The starting design is a 69-residue, three-helix minibinder that lies across the strands of its target, a DUF961 family protein from Staphylococcus (possibly a single domain of it).

Target sequence: MDLVVDFEKTFGEINFLGKEEKEVTKPTSDGGYTKTGEKFYKYTLASEVTGKDIVVKCDKEHEFKRFEPVKLVNGTVKPYVQNSGNFSMVNFSINAEDITSAGASSVDSVPNSKSQSK

Starting binder sequence: SLEMEAQRQNKKVLKLFLEAIINPKDKKLIRKLERNIKIFKKLAKKAGHEDIYPMMLDSYEMFKAMFLN

Predicted starting complex, target first:
């Protein structure tokens, strides 16, 4: 069950701290897992309002500067039960369709910055 | 035993937490959840599982930020 949360109201400004590339896996009929070749990313973001770091999963790769303010696009939260030995707790998985820079929308208006595609 | 008390309290907290996610506007439920988290923190520490309660506290603070602000 994906819950809709107003991340800007909840976390205020969130700032990029780090990114970790992960590989998507899927289960196999023998009880194991196989890599699909697809990637997703775990972004670690600081929220000053809560004083906590949050981890957001997103399929899209970006290169942000450390502490760059960012915004989540269509962020959702999925609660789940995490087990640790004989104890269980509720935890939250945060996903976003995209993550964009919040503070650099007009920092540089270079008119002919050629894309280095290919 | 201390271990069994902590586990029983853990199950109580888990149930309350899941109910609170469904009914975050129920103030009586939220107050009950908070009280039982505090009880669990004490029992977990006494049982030698003090690492569990910081993680549970972090989860509860996240829940508060997302749903109770």
């Amino acid at each position: 069950m994906d819950l809709v949360v107003d991340f800007e109201k909840t976390f205020g400004e969130i700032n990029f701290l780090g990114k970790e590339e992960k590989e998507v896996t899927k289960p196999t009929s023998d009880g194991g897992y196989t890599k699909t070749g697809e990637k997703f990313y775990k972004y670690t973001l600081a929220s000053e309002v809560t004083g906590k770091d949050i981890v957001v999963k997103c399929d899209k790769e970006h290169e942000f500067k450390r502490f760059e303010p960012v915004k989540l696009v269509n962020g959702t939260v999925k609660p789940y039960v995490q087990n640790s030995g004989n104890f269980s707790m509720v935890n939250f998985s945060i996903n976003a369709e995209d993550i964009t820079s919040a503070g650099a929308s007009s920092v540089d208006s270079v008119p002919n910055s050629k894309s280095q595609s290919k | 035993s201390l271990e069994m008390e902590a586990q029983r309290q853990n199950k109580k907290v888990l149930k309350l937490f899941l109910e609170a996610i469904i009914n975050p506007k129920d103030k009586k439920l939220i107050r009950k959840l908070e009280r039982n988290i505090k009880i669990f923190k004490k029992l977990a520490k006494k049982a030698g599982h003090e690492d569990i309660y910081p993680m549970m506290l972090d989860s509860y603070e996240m829940f508060k930020a997302m749903f109770l602000n």

Helices 1 and 3 supply most of the contacts, covering the target's Phe87, Met89, Val90 and Phe92, while helix 2 contributes Phe40. Binder Asn10 and Ser59 form hydrogen bonds to the target backbone. All structures and outcomes here come from a predictive model, and real binding may differ. Each round is compared with the best design so far, called the reference, and residues belong to the binder unless assigned to the target.

The first round combines Phe17Ile and Phe67Leu, and predicted binding is about the same. In helix 1, Ile17 keeps target Val90 but loses Phe92; in helix 3, Leu67 keeps target Leu3 but loses Val5. Smaller hydrophobic side chains appear adequate here, though the reference stays as it is.

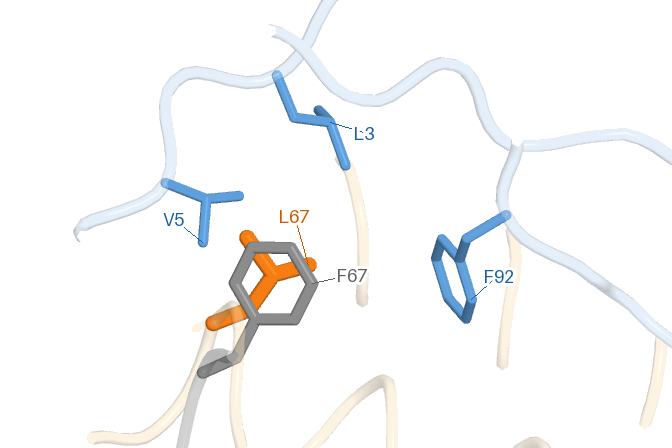
Phe67Leu near target Leu3, Val5 and Phe92, with the old side chain gray, the new one orange and target residues blue. These views use one predicted model apiece and draw its polar contacts as dashes; the text follows the consensus of the predictions, so the two can differ.

Phe40Met with Ile52Val performs on a par with the reference in silico. Methionine, long and flexible, still reaches target Phe87 from helix 2. The shorter Val52 in helix 3 also holds that ring, while letting go of target Met89. Neither replacement is kept.

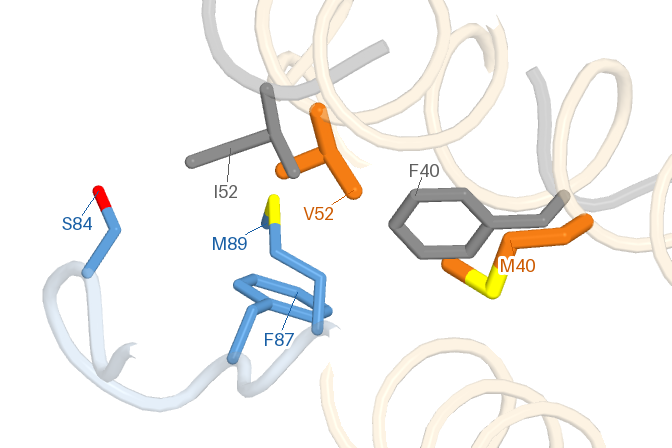
Ile52Val and Phe40Met beside target Ser84, Phe87 and Met89.

Glu3Arg and Gln7Asp, both early in helix 1, make little difference in silico. Position 3 only grazes target Asn86 and Phe87 with either charge, and the shorter Asp7 largely withdraws from them. The packing of Gln7 therefore seems dispensable.

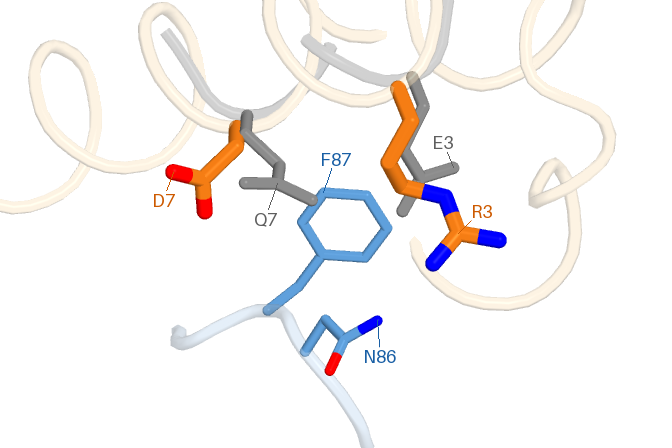
Gln7Asp and Glu3Arg near target Asn86 and Phe87.

Next come Glu3Lys and Met62Ile, which give a poorer predicted binder. Lys3 settles against target Asn86, but in helix 3 Ile62 retains only Phe92 of the three target residues that methionine touched, losing Phe11 and Ile54. Met66 also loses target Phe11. A shorter, branched side chain probably cannot fill this hydrophobic patch, although the two replacements are not separated.

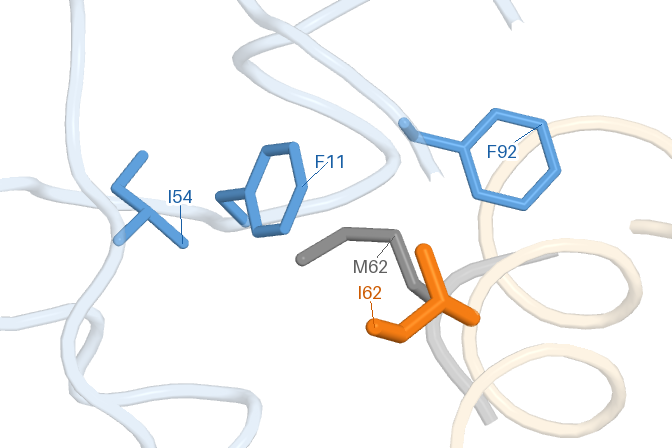
Met62Ile with target Phe11, Ile54 and Phe92.

With Lys12Ile and Ala65Leu, the design outperforms the reference in silico. Position 12 in helix 1 has no steady target contact either way. Near the end of helix 3, Leu65 trades alanine's backbone hydrogen bond to target Thr10 for packing against target Thr50 and Lys52, and Met66 also leaves Thr10. Leucine can cover the nonpolar parts of threonine and lysine, a plausible source of the gain. Both replacements enter the reference.

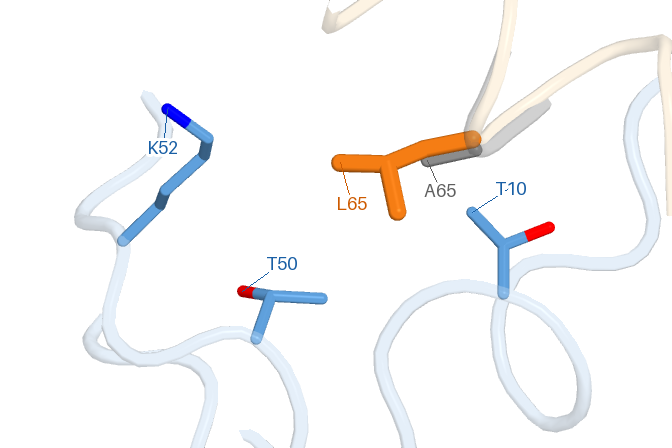
Ala65Leu among target Thr10, Thr50 and Lys52.

The pairing of Ala6Lys and Glu61Arg underperforms in silico. In helix 1, Lys6 gives up packing on target Phe87 for a hydrogen bond to the backbone of target Asn86. Gln7 and the loop residue His49 also leave Phe87, although Met55 reaches it. In helix 3, Arg61 loses glutamate's faint contact with target Lys52. Either disturbed packing or repulsion between like charges could be responsible.

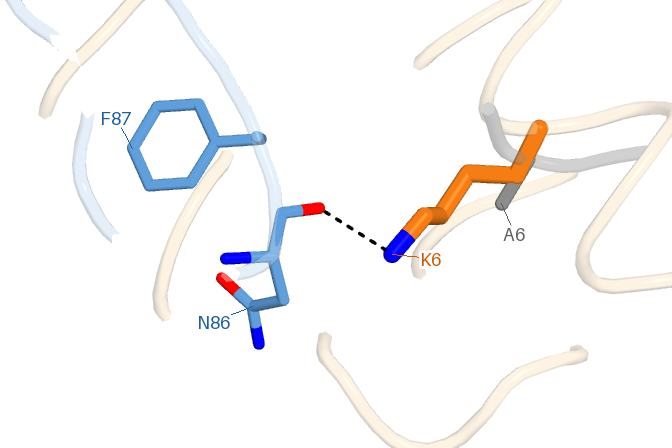
Ala6Lys beside target Asn86 and Phe87.

Phe17Tyr and Ser59His together yield a poorer predicted binder. His59 in helix 3 gains hydrogen bonds to target Gln82 and Asn91 and packs along the strand, but sacrifices serine's bond to the backbone of target Val90. Tyr17 and Met62 both lose target Phe92, which Phe67 picks up. The added contacts may not compensate for displacing a small residue that fits close to the strand.

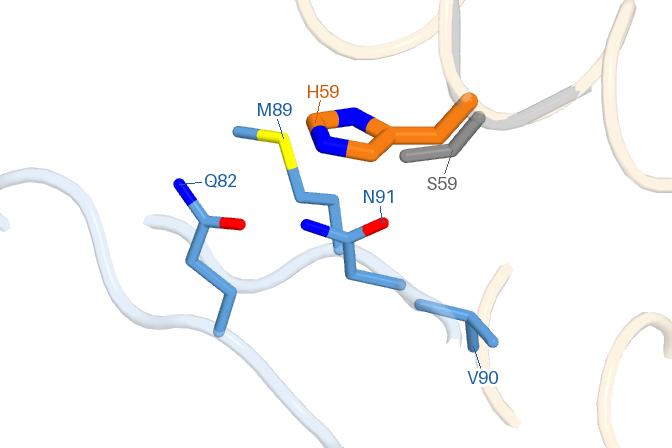
Ser59His with target Gln82, Met89, Val90 and Asn91.

Asp51His and Phe67Thr, both in helix 3, produce a better predicted binder. Position 51 makes no steady target contact before or after. Thr67 keeps target Leu3 and releases Val5, while Met66 gains Leu3 and Met62 loses target Phe92. These shifts do not clearly explain the improvement, and neither replacement can be credited alone. Both are carried forward.

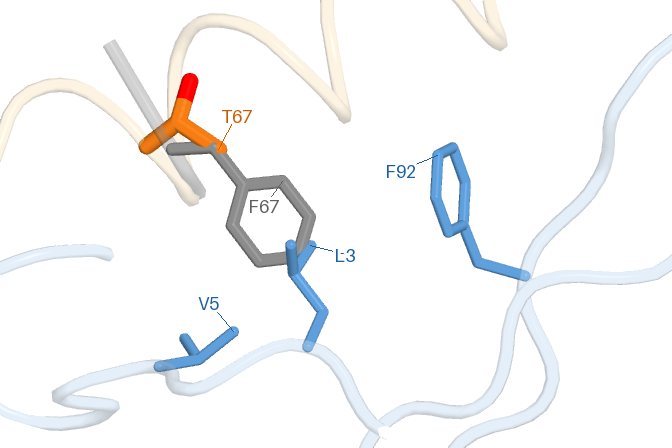
Phe67Thr near target Leu3, Val5 and Phe92.

When Glu3Arg is joined by Phe40Leu, the design underperforms in silico. Arg3 only brushes target Asn86, Leu40 no longer holds target Phe87, and Ile52 slips from target Met89. Since Arg3 was tolerated earlier, the limited reach of leucine is the likelier cause.

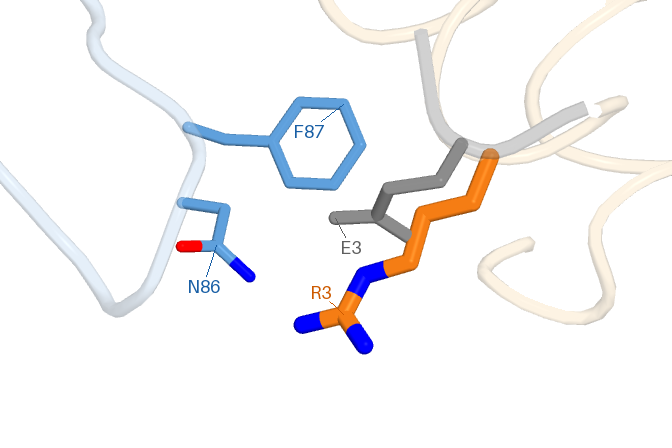
Glu3Arg near target Asn86 and Phe87.

Predicted binding is essentially unchanged by Phe17His and Lys32Glu. His17 stays on target Val90 but, along with Ile21, loses target Phe92, which Met62 regains. The charge reversal at position 32 in helix 2 involves no steady target contact. Position 17 appears to accept even a polar ring.

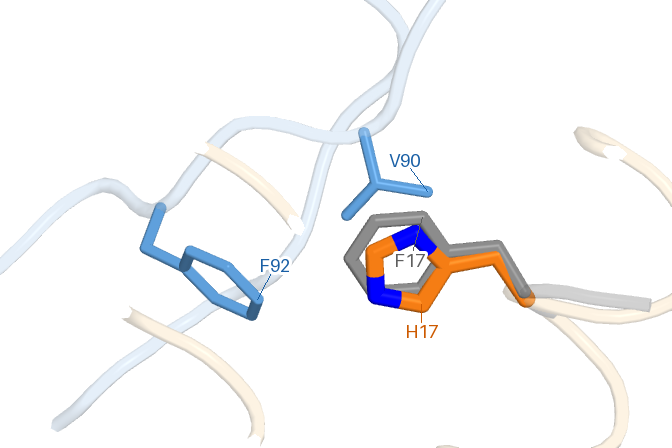
Phe17His beside target Val90 and Phe92.

Gln7Glu with Leu14Lys likewise matches the reference in silico. Glu7 keeps its packing and adds a hydrogen bond to target Asn86. Further along helix 1, Lys14 loses target Met89 but still rests on Val81, presumably through its hydrocarbon stem. A small gain and loss may cancel.

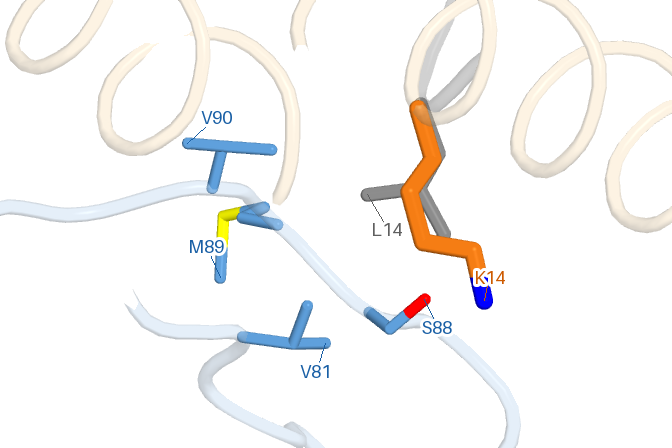
Leu14Lys with target Val81, Ser88, Met89 and Val90.

A round of Gln7Val and Asn69Leu leaves predicted binding about level. Val7 retains target Phe87 without Asn86, and at the binder's C-terminus Leu69 drops asparagine's contact with target Lys9. Both lost contacts seem peripheral, and the reference stands.

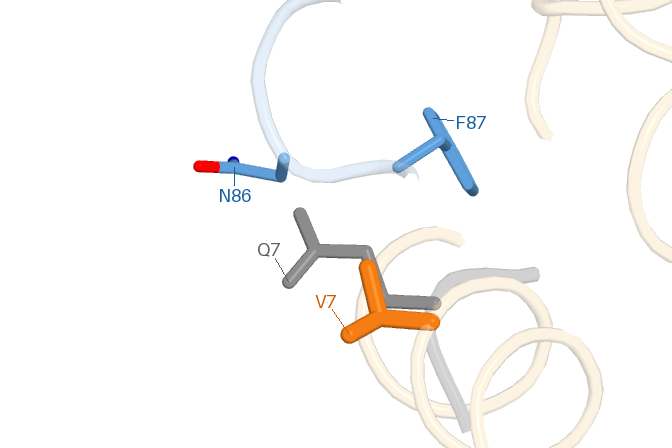
Gln7Val beside target Asn86 and Phe87.

The design carrying Met55Val and Met62His is a poorer predicted binder. Val55 in helix 3 still packs against target Met89, but His62 loses methionine's contacts with target Phe11 and Lys52. Its neighbors Glu61 and Leu65 also detach from Lys52, losing a salt bridge and packing respectively. As with isoleucine, the result suggests that position 62 needs methionine's flexible, nonpolar reach.

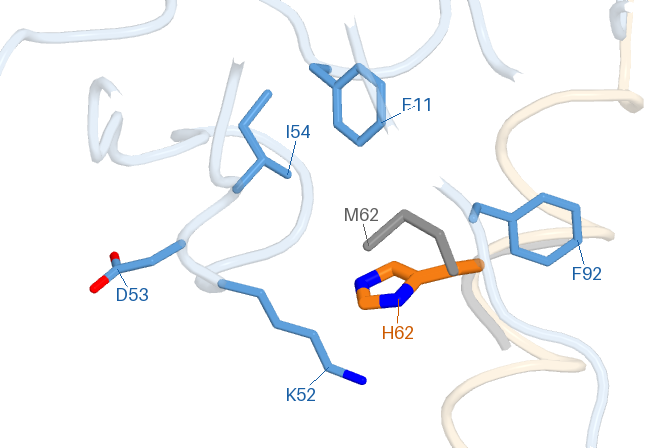
Met62His with target Phe11, Lys52, Asp53, Ile54 and Phe92.

Asn10Ile combined with Leu65Thr underperforms in silico. In helix 1, Ile10 touches target Phe87 and Met89, but its side chain cannot replace asparagine's hydrogen bond to the backbone of target Ser88. Thr65 barely reaches target Thr10 and Thr50 and loses Lys52. Either loss could account for the decline.

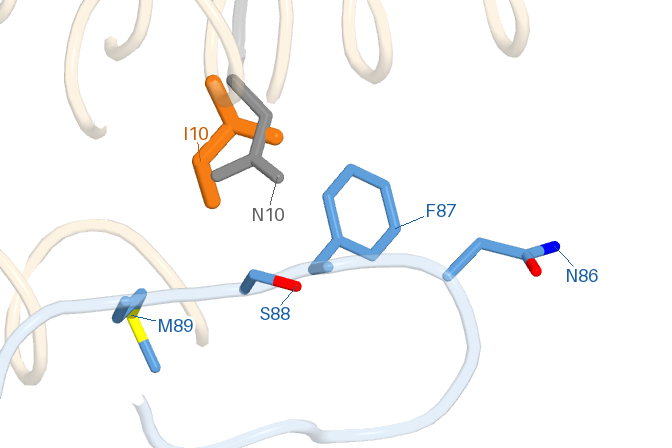
Asn10Ile beside target Asn86, Phe87, Ser88 and Met89.

Ile22Val and Met56Leu have no appreciable effect on predicted binding. Val22 in helix 1 still meets target Met1, and position 56 in helix 3 remains only marginally in touch with target Met89. These conservative exchanges preserve local chemistry and are not adopted.

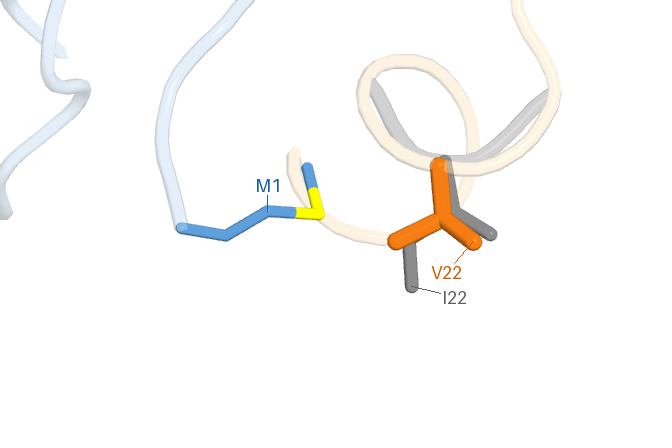
Ile22Val next to target Met1.

With Phe17Leu and Phe40Tyr, the design underperforms by a wide margin in silico. Leu17 keeps only target Val90, as tolerated replacements there also did. Tyr40, however, scarcely touches target Phe87, and Ala6 loses that ring as well. The added hydroxyl may fit poorly in this hydrophobic cluster, making position 40 the stronger suspect.

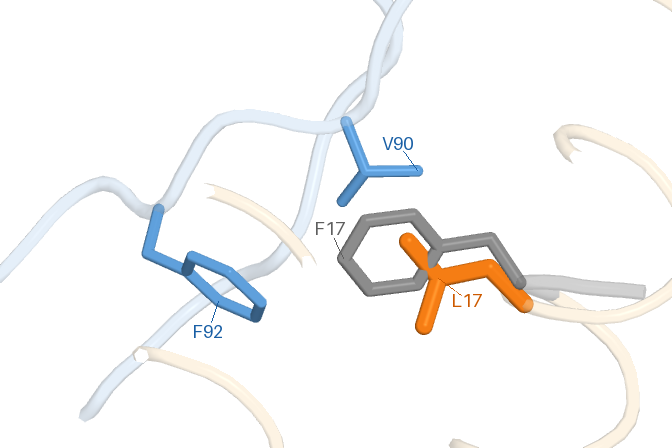
Phe17Leu beside target Val90 and Phe92.

Asn10Arg and Leu18Ile make a much poorer predicted binder. Arg10 stays on target Phe87 but lacks the bond to the backbone of target Ser88. Two turns along helix 1, Ile18 has only a tenuous hold on target Val90, where leucine packed, and Ile21 loses target Phe92. Together the replacements may unseat this helix.

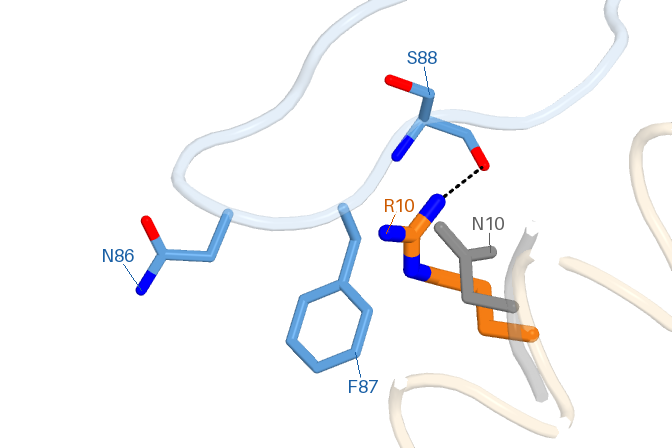
Asn10Arg near target Asn86, Phe87 and Ser88.

The combination of Asn10Ser and Leu65Ala also underperforms in silico. Serine, though polar, seems too short to keep the bond to target Ser88 and barely meets Phe87. Ala65 recovers its backbone hydrogen bond to target Thr10 but gives up Thr50 and Lys52. The outcome is consistent with both asparagine and leucine mattering, without isolating either.

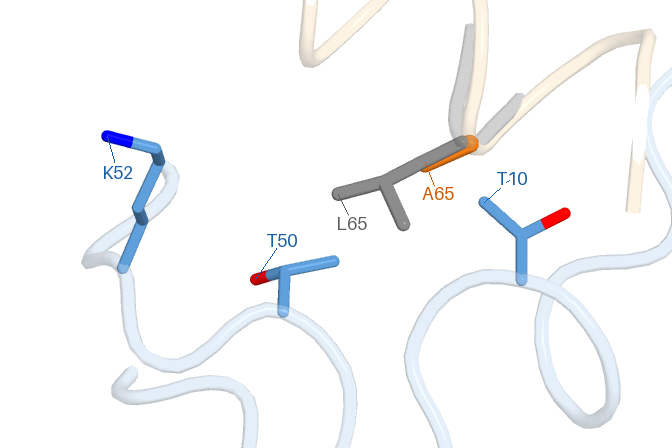
Leu65Ala with target Thr10, Thr50 and Lys52.

Phe40Val with Asp58Gln is a poorer predicted binder than the reference. Val40 falls short of target Phe87, and Gln58 in helix 3 loses aspartate's slight contact with target Lys52. Removing a negative charge may contribute, but the lost packing echoes the other unfavorable rounds at position 40.

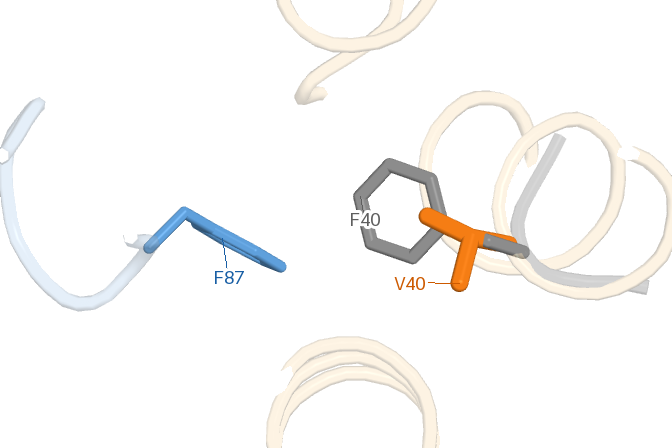
Phe40Val near target Phe87.

The best design overall carries Lys12Ile, Asp51His, Ala65Leu and Phe67Thr. It far outperforms the starting design in silico, and its interface is predicted with confidence.

Final binder sequence: SLEMEAQRQNKIVLKLFLEAIINPKDKKLIRKLERNIKIFKKLAKKAGHEHIYPMMLDSYEMFKLMTLN

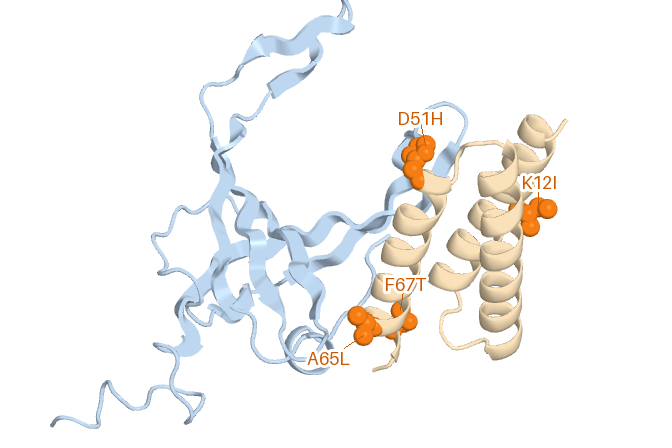
The final complex, with the target pale blue, the binder pale orange and side chains that differ from the start as orange spheres.

For this target, the predictions favor hydrophobic coverage of the strands, anchored by hydrogen bonds to their backbone. Target Phe87 is best enclosed by a small residue at binder position 6 and phenylalanine or methionine at 40. Asn10 and Ser59 suit the backbone at target Ser88 and Val90, with Leu18 packing on Val90. In helix 3, the favored arrangement has flexible methionines at 62 and 66 against target Phe11, leucine at 65 over target Thr50 and Lys52, and glutamate at 61 pairing with that lysine. Position 67 needs no aromatic ring, and positions 7 and 17 accept varied side chains.

Because replacements came in pairs, these preferences remain inferences. The predictions argue against replacing Asn10, placing leucine, valine or tyrosine at 40, branched or polar residues at 62, or small ones at 65. They also discourage bulky residues at 6 and 59, even when these bring new hydrogen bonds.